# A minibinder interface with antitoxin HigA-1

The target was antitoxin HigA-1 from Pseudomonadota, possibly a single domain of it.

Target sequence: MMHNPAHPGEVLKVAFLEEMGITIQKLADHLHMTRASLSRVINGHASMSTELAVKLELAGFSKAKFWLDMQTNYNLWQTMQQTQPPISPLVSDAPQMPH

Starting binder sequence: SKAETARMIRIIKKKLAQLEAKHAKVKDPKLKRELFQLILLARYQLKNGPTRPFFDLFKEMFNDAMAEP

Structure prediction before any mutation:
């Protein structure tokens, strides 16, 4: 089971903005976003969107793939902590011959 | 585990030193920014404790950046 992955908003805040002295408002203005929308992601209350990930890359904040992979890891961990109804394997143990 | 965490910390410290050395030498502004960001991500992990998923993402980006001339 994966360890609890960090939300990409926390990494953006702690690893980048705090280290570089950049405010949420300044970044939001630069990315053409409202402060409220960006703040929801930074505080872990909204997912990192593909649009935001691309904007971050264009602004020089890592690569879009980095942000999206981190969001995927976080989402997967959250979902795996949830109780699911019983689901048995449907995929065969034996290889399927191509047509 | 504590042993896996300790191993990741040793690797991150070694990679951080390599990042700092290359960052000091590189003149291309795009690569220089990429190396600086990796330095920040290495420091983040050392301060907050590395996790396997984050460490794996970091290593992928490290390998890509270090392959550039």
């Amino acid at each position: 089971m994966m360890h609890n992955p960090a939300h990409p908003g926390e990494v953006l805040k702690v690893a980048f903005l705090e280290e570089m002295g950049i405010t949420i408002q300044k970044l939001a203005d630069h990315l053409h976003m409202t402060r409220a929308s960006l703040s929801r992601v930074i505080n872990g209350h909204a997912s990192m969107s593909t649009e935001l990930a691309v904007k971050l890359e264009l602004a020089g904040f890592s690569k879009a793939k980095f942000w999206l992979d981190m969001q995927t890891n976080y989402n997967l961990w959250q979902t795996m902590q949830q109780t699911q109804p019983p689901i048995s394997p449907l995929v065969s143990d034996a290889p399927q011959m191509p047509h | 585990s504590k042993a896996e965490t300790a191993r990741m910390i040793r690797i991150i410290k070694k990679k951080l030193a390599q990042l700092e050395a290359k960052h000091a030498k590189v003149k291309d502004p795009k690569l220089k920014r990429e190396l600086f960001q990796l330095i920040l991500l290495a420091r983040y992990q050392l301060k907050n404790g590395p996790t396997r998923p984050f460490f794996d993402l970091f290593k992928e980006m490290f390998n890509d950046a270090m392959a550039e001339p």

All structures and binding effects here were predicted by a model, and experiments might show otherwise.

## Helices 2 and 3 opposite target F16 and F66

The first mutant carried Q37R in binder helix 2. In the starting design, which served as the baseline, Q37 rested against target F16 and hydrogen-bonded to the backbone of target G60 and S62. Under Q37R, the predicted affinity moved sharply downward. The mutant could not be placed reliably on the target. A long, charged arginine was probably a poor fit so close to the target backbone.

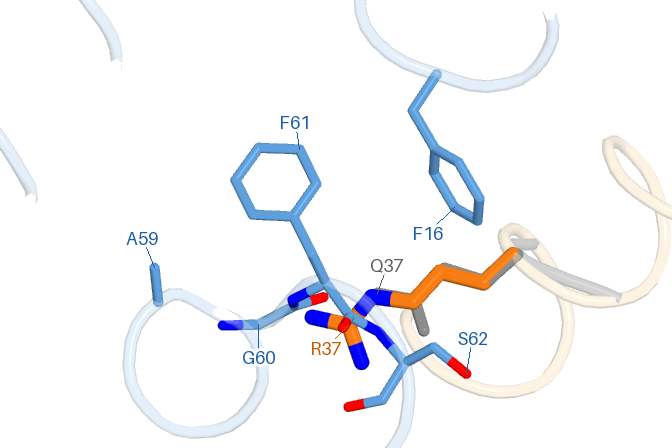
Q37R overlaid on the baseline pose near target F16, G60 and S62, with the old side chain in gray, the new one in orange and target residues in blue. These views use one predicted model apiece and draw its polar contacts as dashes; some don't hold up in repeat predictions, and the text doesn't count them.

In helix 3, L57F replaced a leucine that lay against target F66 and D69. When the binder carried L57F, its computed affinity for the target fell. The new ring still met F66 but no longer touched D69, suggesting that leucine followed this surface better than a larger, flat side chain did.

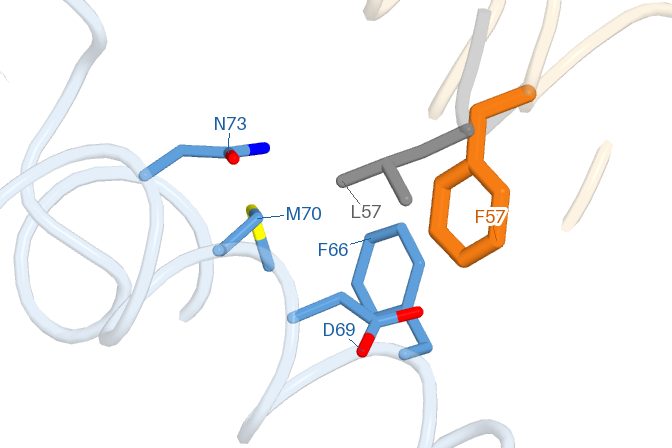
L57F beside target F66, D69, M70 and N73.

L41Y changed a helix 2 leucine that contacted both target F16 and F66. Due to this mutation, the modelled interaction was severely undermined. No dependable bound arrangement emerged. Tyrosine added bulk and a polar hydroxyl, either of which could have been hard to accommodate against the target's nonpolar rings.

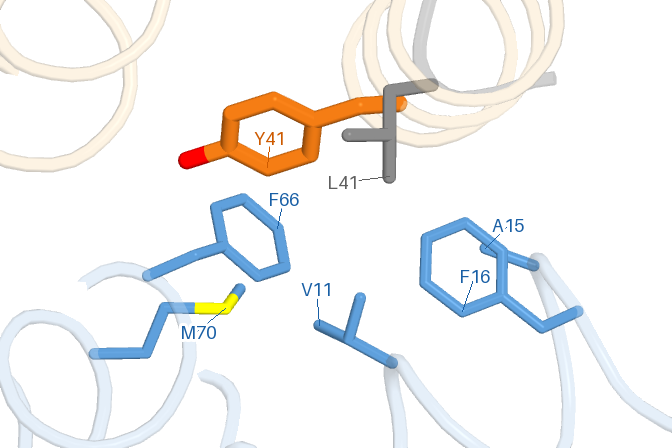
L41Y among target V11, A15, F16, F66 and M70.

The neighboring binder residue, L40, leaned on target F16 and E19, and L40I exchanged it for its isomer. Under L40I, the predicted affinity moved downward. Isoleucine kept F16 but touched target A15 in place of E19. Since the volume was unchanged, the likely cause was shape: isoleucine branches closer to the backbone and presents its methyl groups differently.

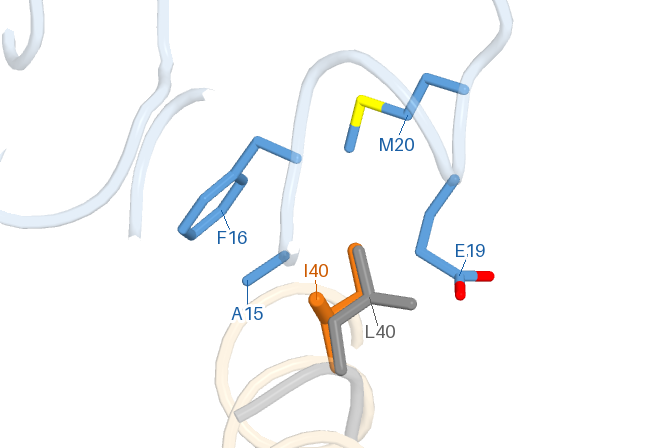
L40I with target A15, F16, E19 and M20.

F54Y added a hydroxyl to a helix 3 ring that sat against target V11, F66 and M70. With F54Y in the binder, its expected affinity fell steeply. Tyrosine retained only the contact with F66. A hydroxyl is costly to bury without a hydrogen-bond partner, and it may have pushed the ring away from this hydrophobic patch.

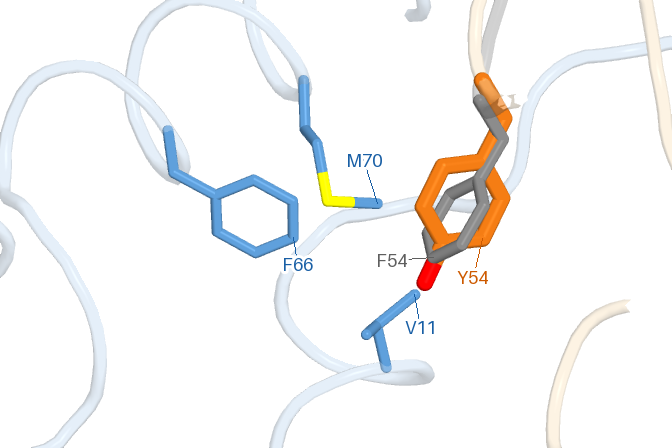
F54Y facing target V11, F66 and M70.

Q37W put an indole in place of the glutamine that touched target F16 and bonded to the backbone of G60 and S62. Due to Q37W, the predicted interaction was undermined. Tryptophan lay against target F16 and M20 and kept a hydrogen bond to the G60 backbone, but the bond to S62 was gone. The added nonpolar contact apparently did not make up for losing a smaller amide beside the loop.

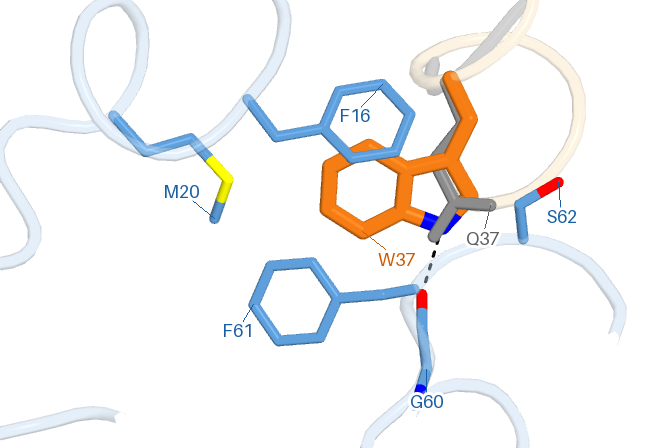
Q37W near target F16, M20, G60 and S62.

F54I removed the binder ring that met target V11, F66 and M70, while keeping the position hydrophobic. Under this mutation, the computed affinity declined. Isoleucine only grazed V11, and binder L41 also lost its contact with target F16. The smaller side chain probably left the patch underfilled, although that cost less than tyrosine had.

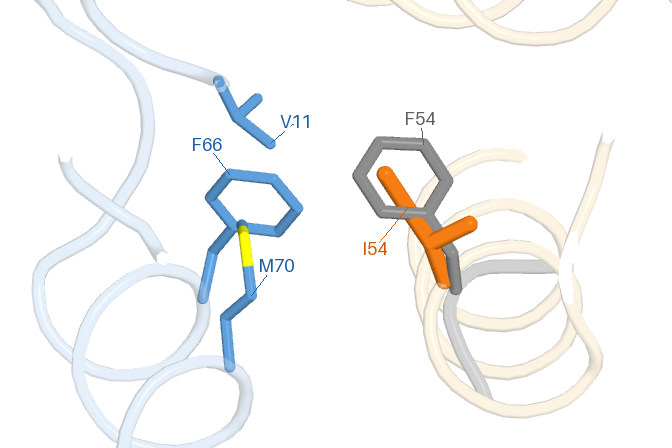
F54I opposite target V11, F66 and M70.

The next mutant, L41H, placed a polar ring where leucine had contacted target F16 and F66. When the binder carried L41H, its predicted affinity dropped far below the baseline. Histidine still touched both rings, and it also reached target S62 and hydrogen-bonded to it. The penalty for burying a polar group in hydrophobic surroundings plausibly outweighed the new bond.

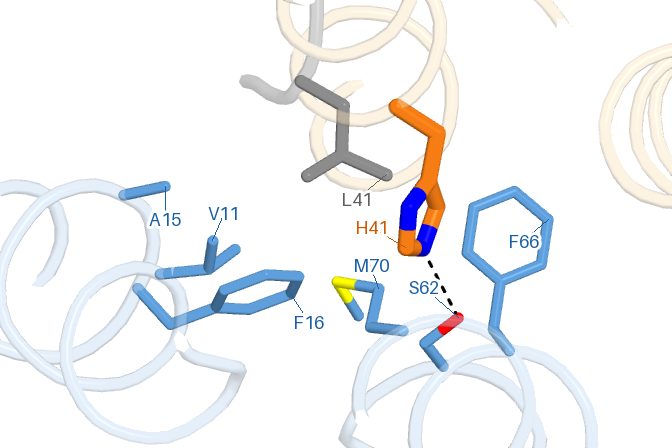
L41H with nearby target residues, including F16, S62 and F66.

## The aromatic side chains around target V11

Y44K altered a helix 2 tyrosine that covered target V11, V14 and A15 and hydrogen-bonded to target E10. Due to Y44K, the modelled interaction was greatly weakened. The position of this mutant on the target was left uncertain. Lysine could in principle have paired with E10, but its thin, flexible chain was probably no substitute for a broad ring over the small nonpolar residues.

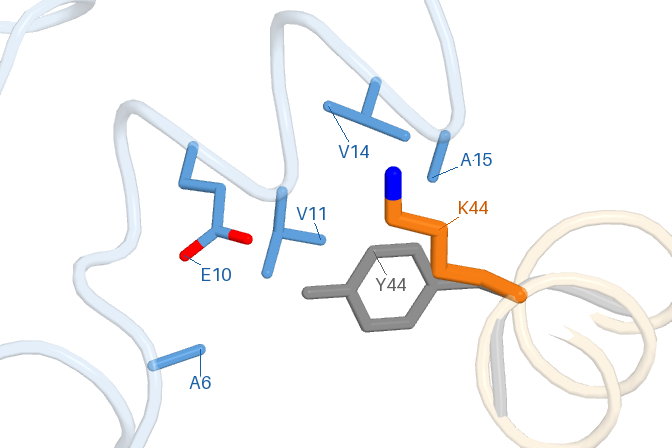
Y44K superimposed on the baseline pose, with target E10, V11, V14 and A15.

F54W enlarged the binder ring seated against target V11, F66 and M70. Under F54W, the predicted affinity moved far downward. Tryptophan touched the same residues, so the contacts alone did not explain the loss. Taken with tyrosine and isoleucine, the result suggested a site closely matched to the size and nonpolar character of phenylalanine.

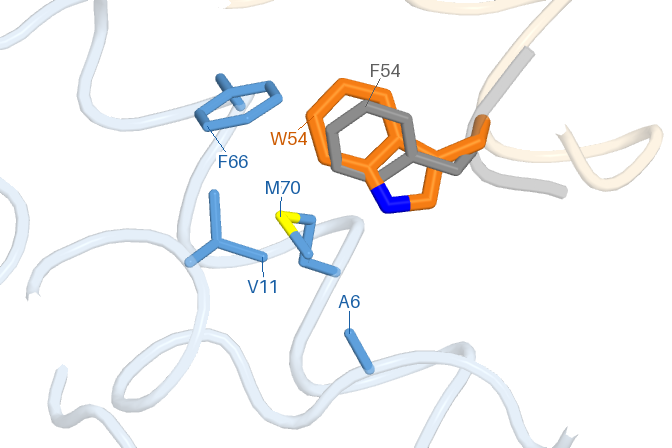
F54W among target A6, V11, F66 and M70.

Y44V substituted a short hydrophobic side chain for the tyrosine that spanned target V11, V14 and A15 and bonded to E10. With the binder carrying Y44V, its computed affinity fell sharply. The prediction gave no trustworthy complex. Hydrophobicity alone seemed insufficient here, perhaps because valine lacked the reach and flat face of the ring.

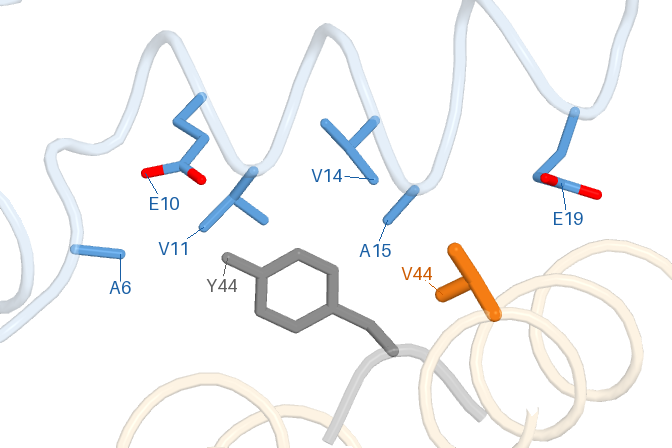
Y44V near target E10, V11, V14 and A15.

## Binder positions 40 and 58

The baseline was still the starting design when L40F replaced the leucine lying against target F16 and E19. Due to L40F, the predicted interaction was badly undermined. No bound orientation could be assigned with confidence. A rigid aromatic ring may have been too bulky for the space beside target F16.

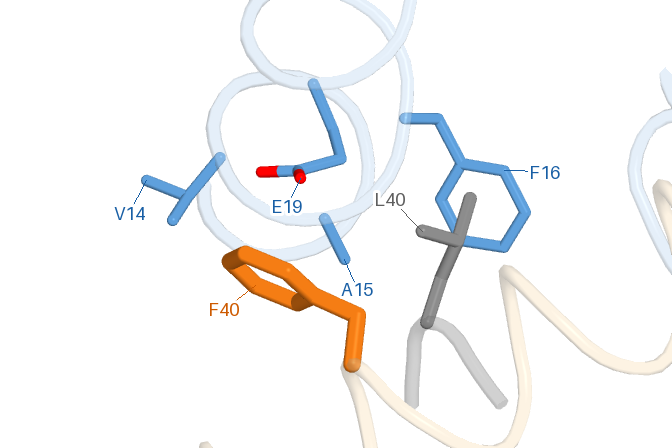
L40F beside target V14, A15, F16 and E19.

L40M swapped the same leucine, with its contacts to target F16 and E19, for an unbranched chain. Under L40M, the expected affinity moved downward. Methionine preserved both contacts and added target M20, so no missing partner accounted for the result. Ordering its flexible chain may have carried a cost, and the substitutions at this position together pointed to a preference for leucine's shape.

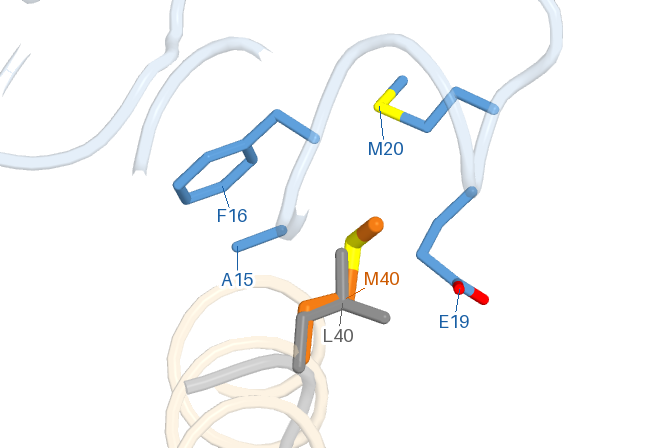
L40M alongside target A15, F16, E19 and M20.

F58W changed a helix 3 phenylalanine that had no persistent contact with the target. When the binder carried F58W, its predicted affinity rose, and this mutant became the baseline. Tryptophan made no lasting target contact either, so direct packing did not explain the gain. The larger ring might have acted indirectly, by adjusting how the binder's helices sat against each other.

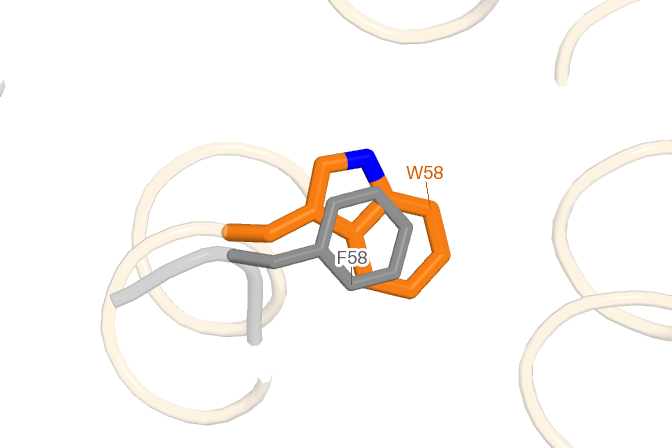
F58W in the binder, with no target residue near enough to be drawn.

## Along the face of helix 2

L41Y was next made in the baseline containing W58, where L41 still contacted target F16 and F66. Due to L41Y, the computed interaction was again severely undermined. This time tyrosine could be placed, touching target V11, A15, F16, S62 and F66 and hydrogen-bonding to S62. Elsewhere, binder P53 gained a contact with target N73, while binder L40 lost the one it had with target M20 in this baseline. As with histidine, a bond to S62 apparently could not pay for fitting a larger, polar ring into a nonpolar site.

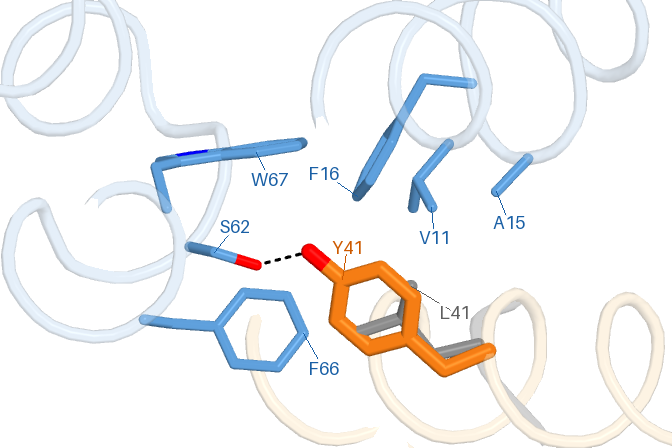
L41Y in the W58 background, with target V11, A15, F16, S62 and F66.

Y44I replaced a tyrosine that, in this baseline, lay over target V11, V14 and A15 without the hydrogen bond to E10. Under Y44I, the predicted affinity moved steeply downward. Isoleucine reached only V14. Binder L40 lost target F16 and M20, and binder F54 lost target M70, although binder P53 gained target N73. Because there was no E10 bond to lose, the result implicated the ring itself, which may also have helped seat the surrounding side chains.

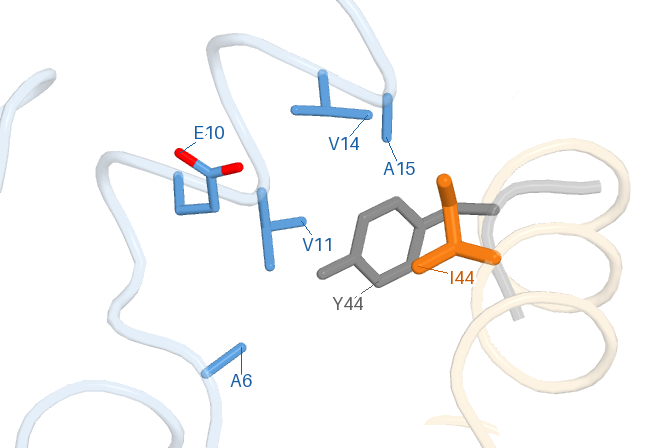
Y44I opposite target E10, V11, V14 and A15.

One helical turn farther along, N48M changed an asparagine that only brushed target V14. With N48M in the binder, its modelled affinity rose, and the mutation joined F58W in the baseline. Methionine settled against V14, and binder Y44 regained its hydrogen bond to target E10. Binder Q37 also shifted, giving up target F61 and its backbone bonds to G60 and S62 in exchange for packing against S62 and a bond to its side chain. The longer, nonpolar residue probably helped by covering V14, though the other rearrangements could have contributed.

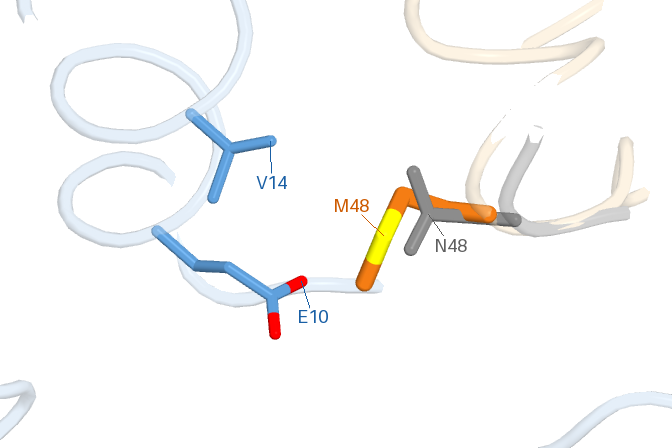
N48M next to target E10 and V14.

Q37N removed one methylene from the glutamine that now touched target F16 and S62 and hydrogen-bonded to S62. Due to Q37N, the predicted interaction was reinforced, and the mutation was kept. Asparagine maintained the packing against F16 and S62 but bonded to the backbone of target G60. New contacts appeared nearby, between binder R33 and target G60, binder E34 and target K63, and binder F36 and target M20. The shorter amide may have let this part of the helix sit closer to the target, which would also fit the losses with the bulkier arginine and tryptophan.

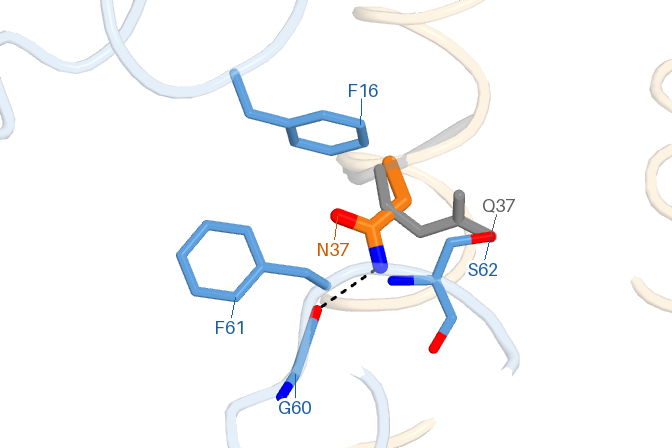
Q37N with target F16, G60, F61 and S62.

## The whole interface

The best design of the series combined Q37N, N48M and F58W. It was predicted to bind far better than the starting design, and its interface, which included a salt bridge between binder E34 and target K63, was modelled with confidence.

Final binder sequence: SKAETARMIRIIKKKLAQLEAKHAKVKDPKLKRELFNLILLARYQLKMGPTRPFFDLWKEMFNDAMAEP

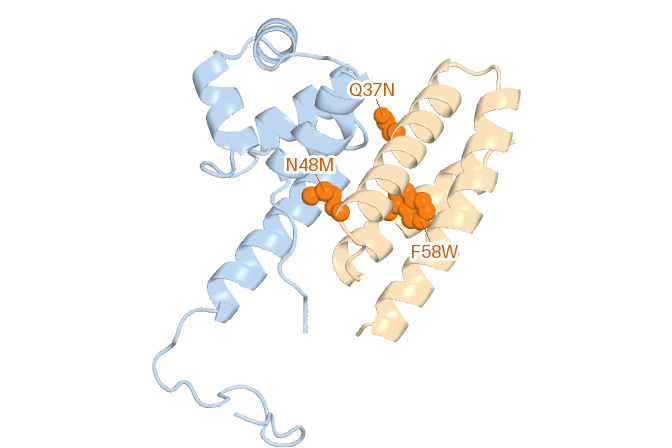
The whole final complex, with the target in pale blue, the binder in pale orange and the side chains from Q37N, N48M and F58W as orange spheres.

For this target, the predictions favored a closely fitted hydrophobic core on binder helices 2 and 3. That meant leucine at 41 against target F16 and F66, phenylalanine at 54 against target V11, F66 and M70, and tyrosine at 44 across target V11, V14 and A15, within reach of E10. Leucine was also preferred at binder position 40, beside target F16, and at 57, beside target F66. Around this core, the predictions favored a short amide at 37 to meet the target loop backbone, methionine at 48 to cover target V14, and tryptophan at 58, away from direct contact.

They disfavored polar rings at binder position 41, short or charged replacements for the ring at 44, and long or bulky side chains at 37. They also argued against enlarging, shrinking or adding a hydroxyl to the side chain at 54, placing phenylalanine at 40 or 57, and reshaping the leucine at 40. Within the core, extra contacts or a new hydrogen bond did not improve predicted binding, and the size, shape and polarity of each side chain appeared to matter more.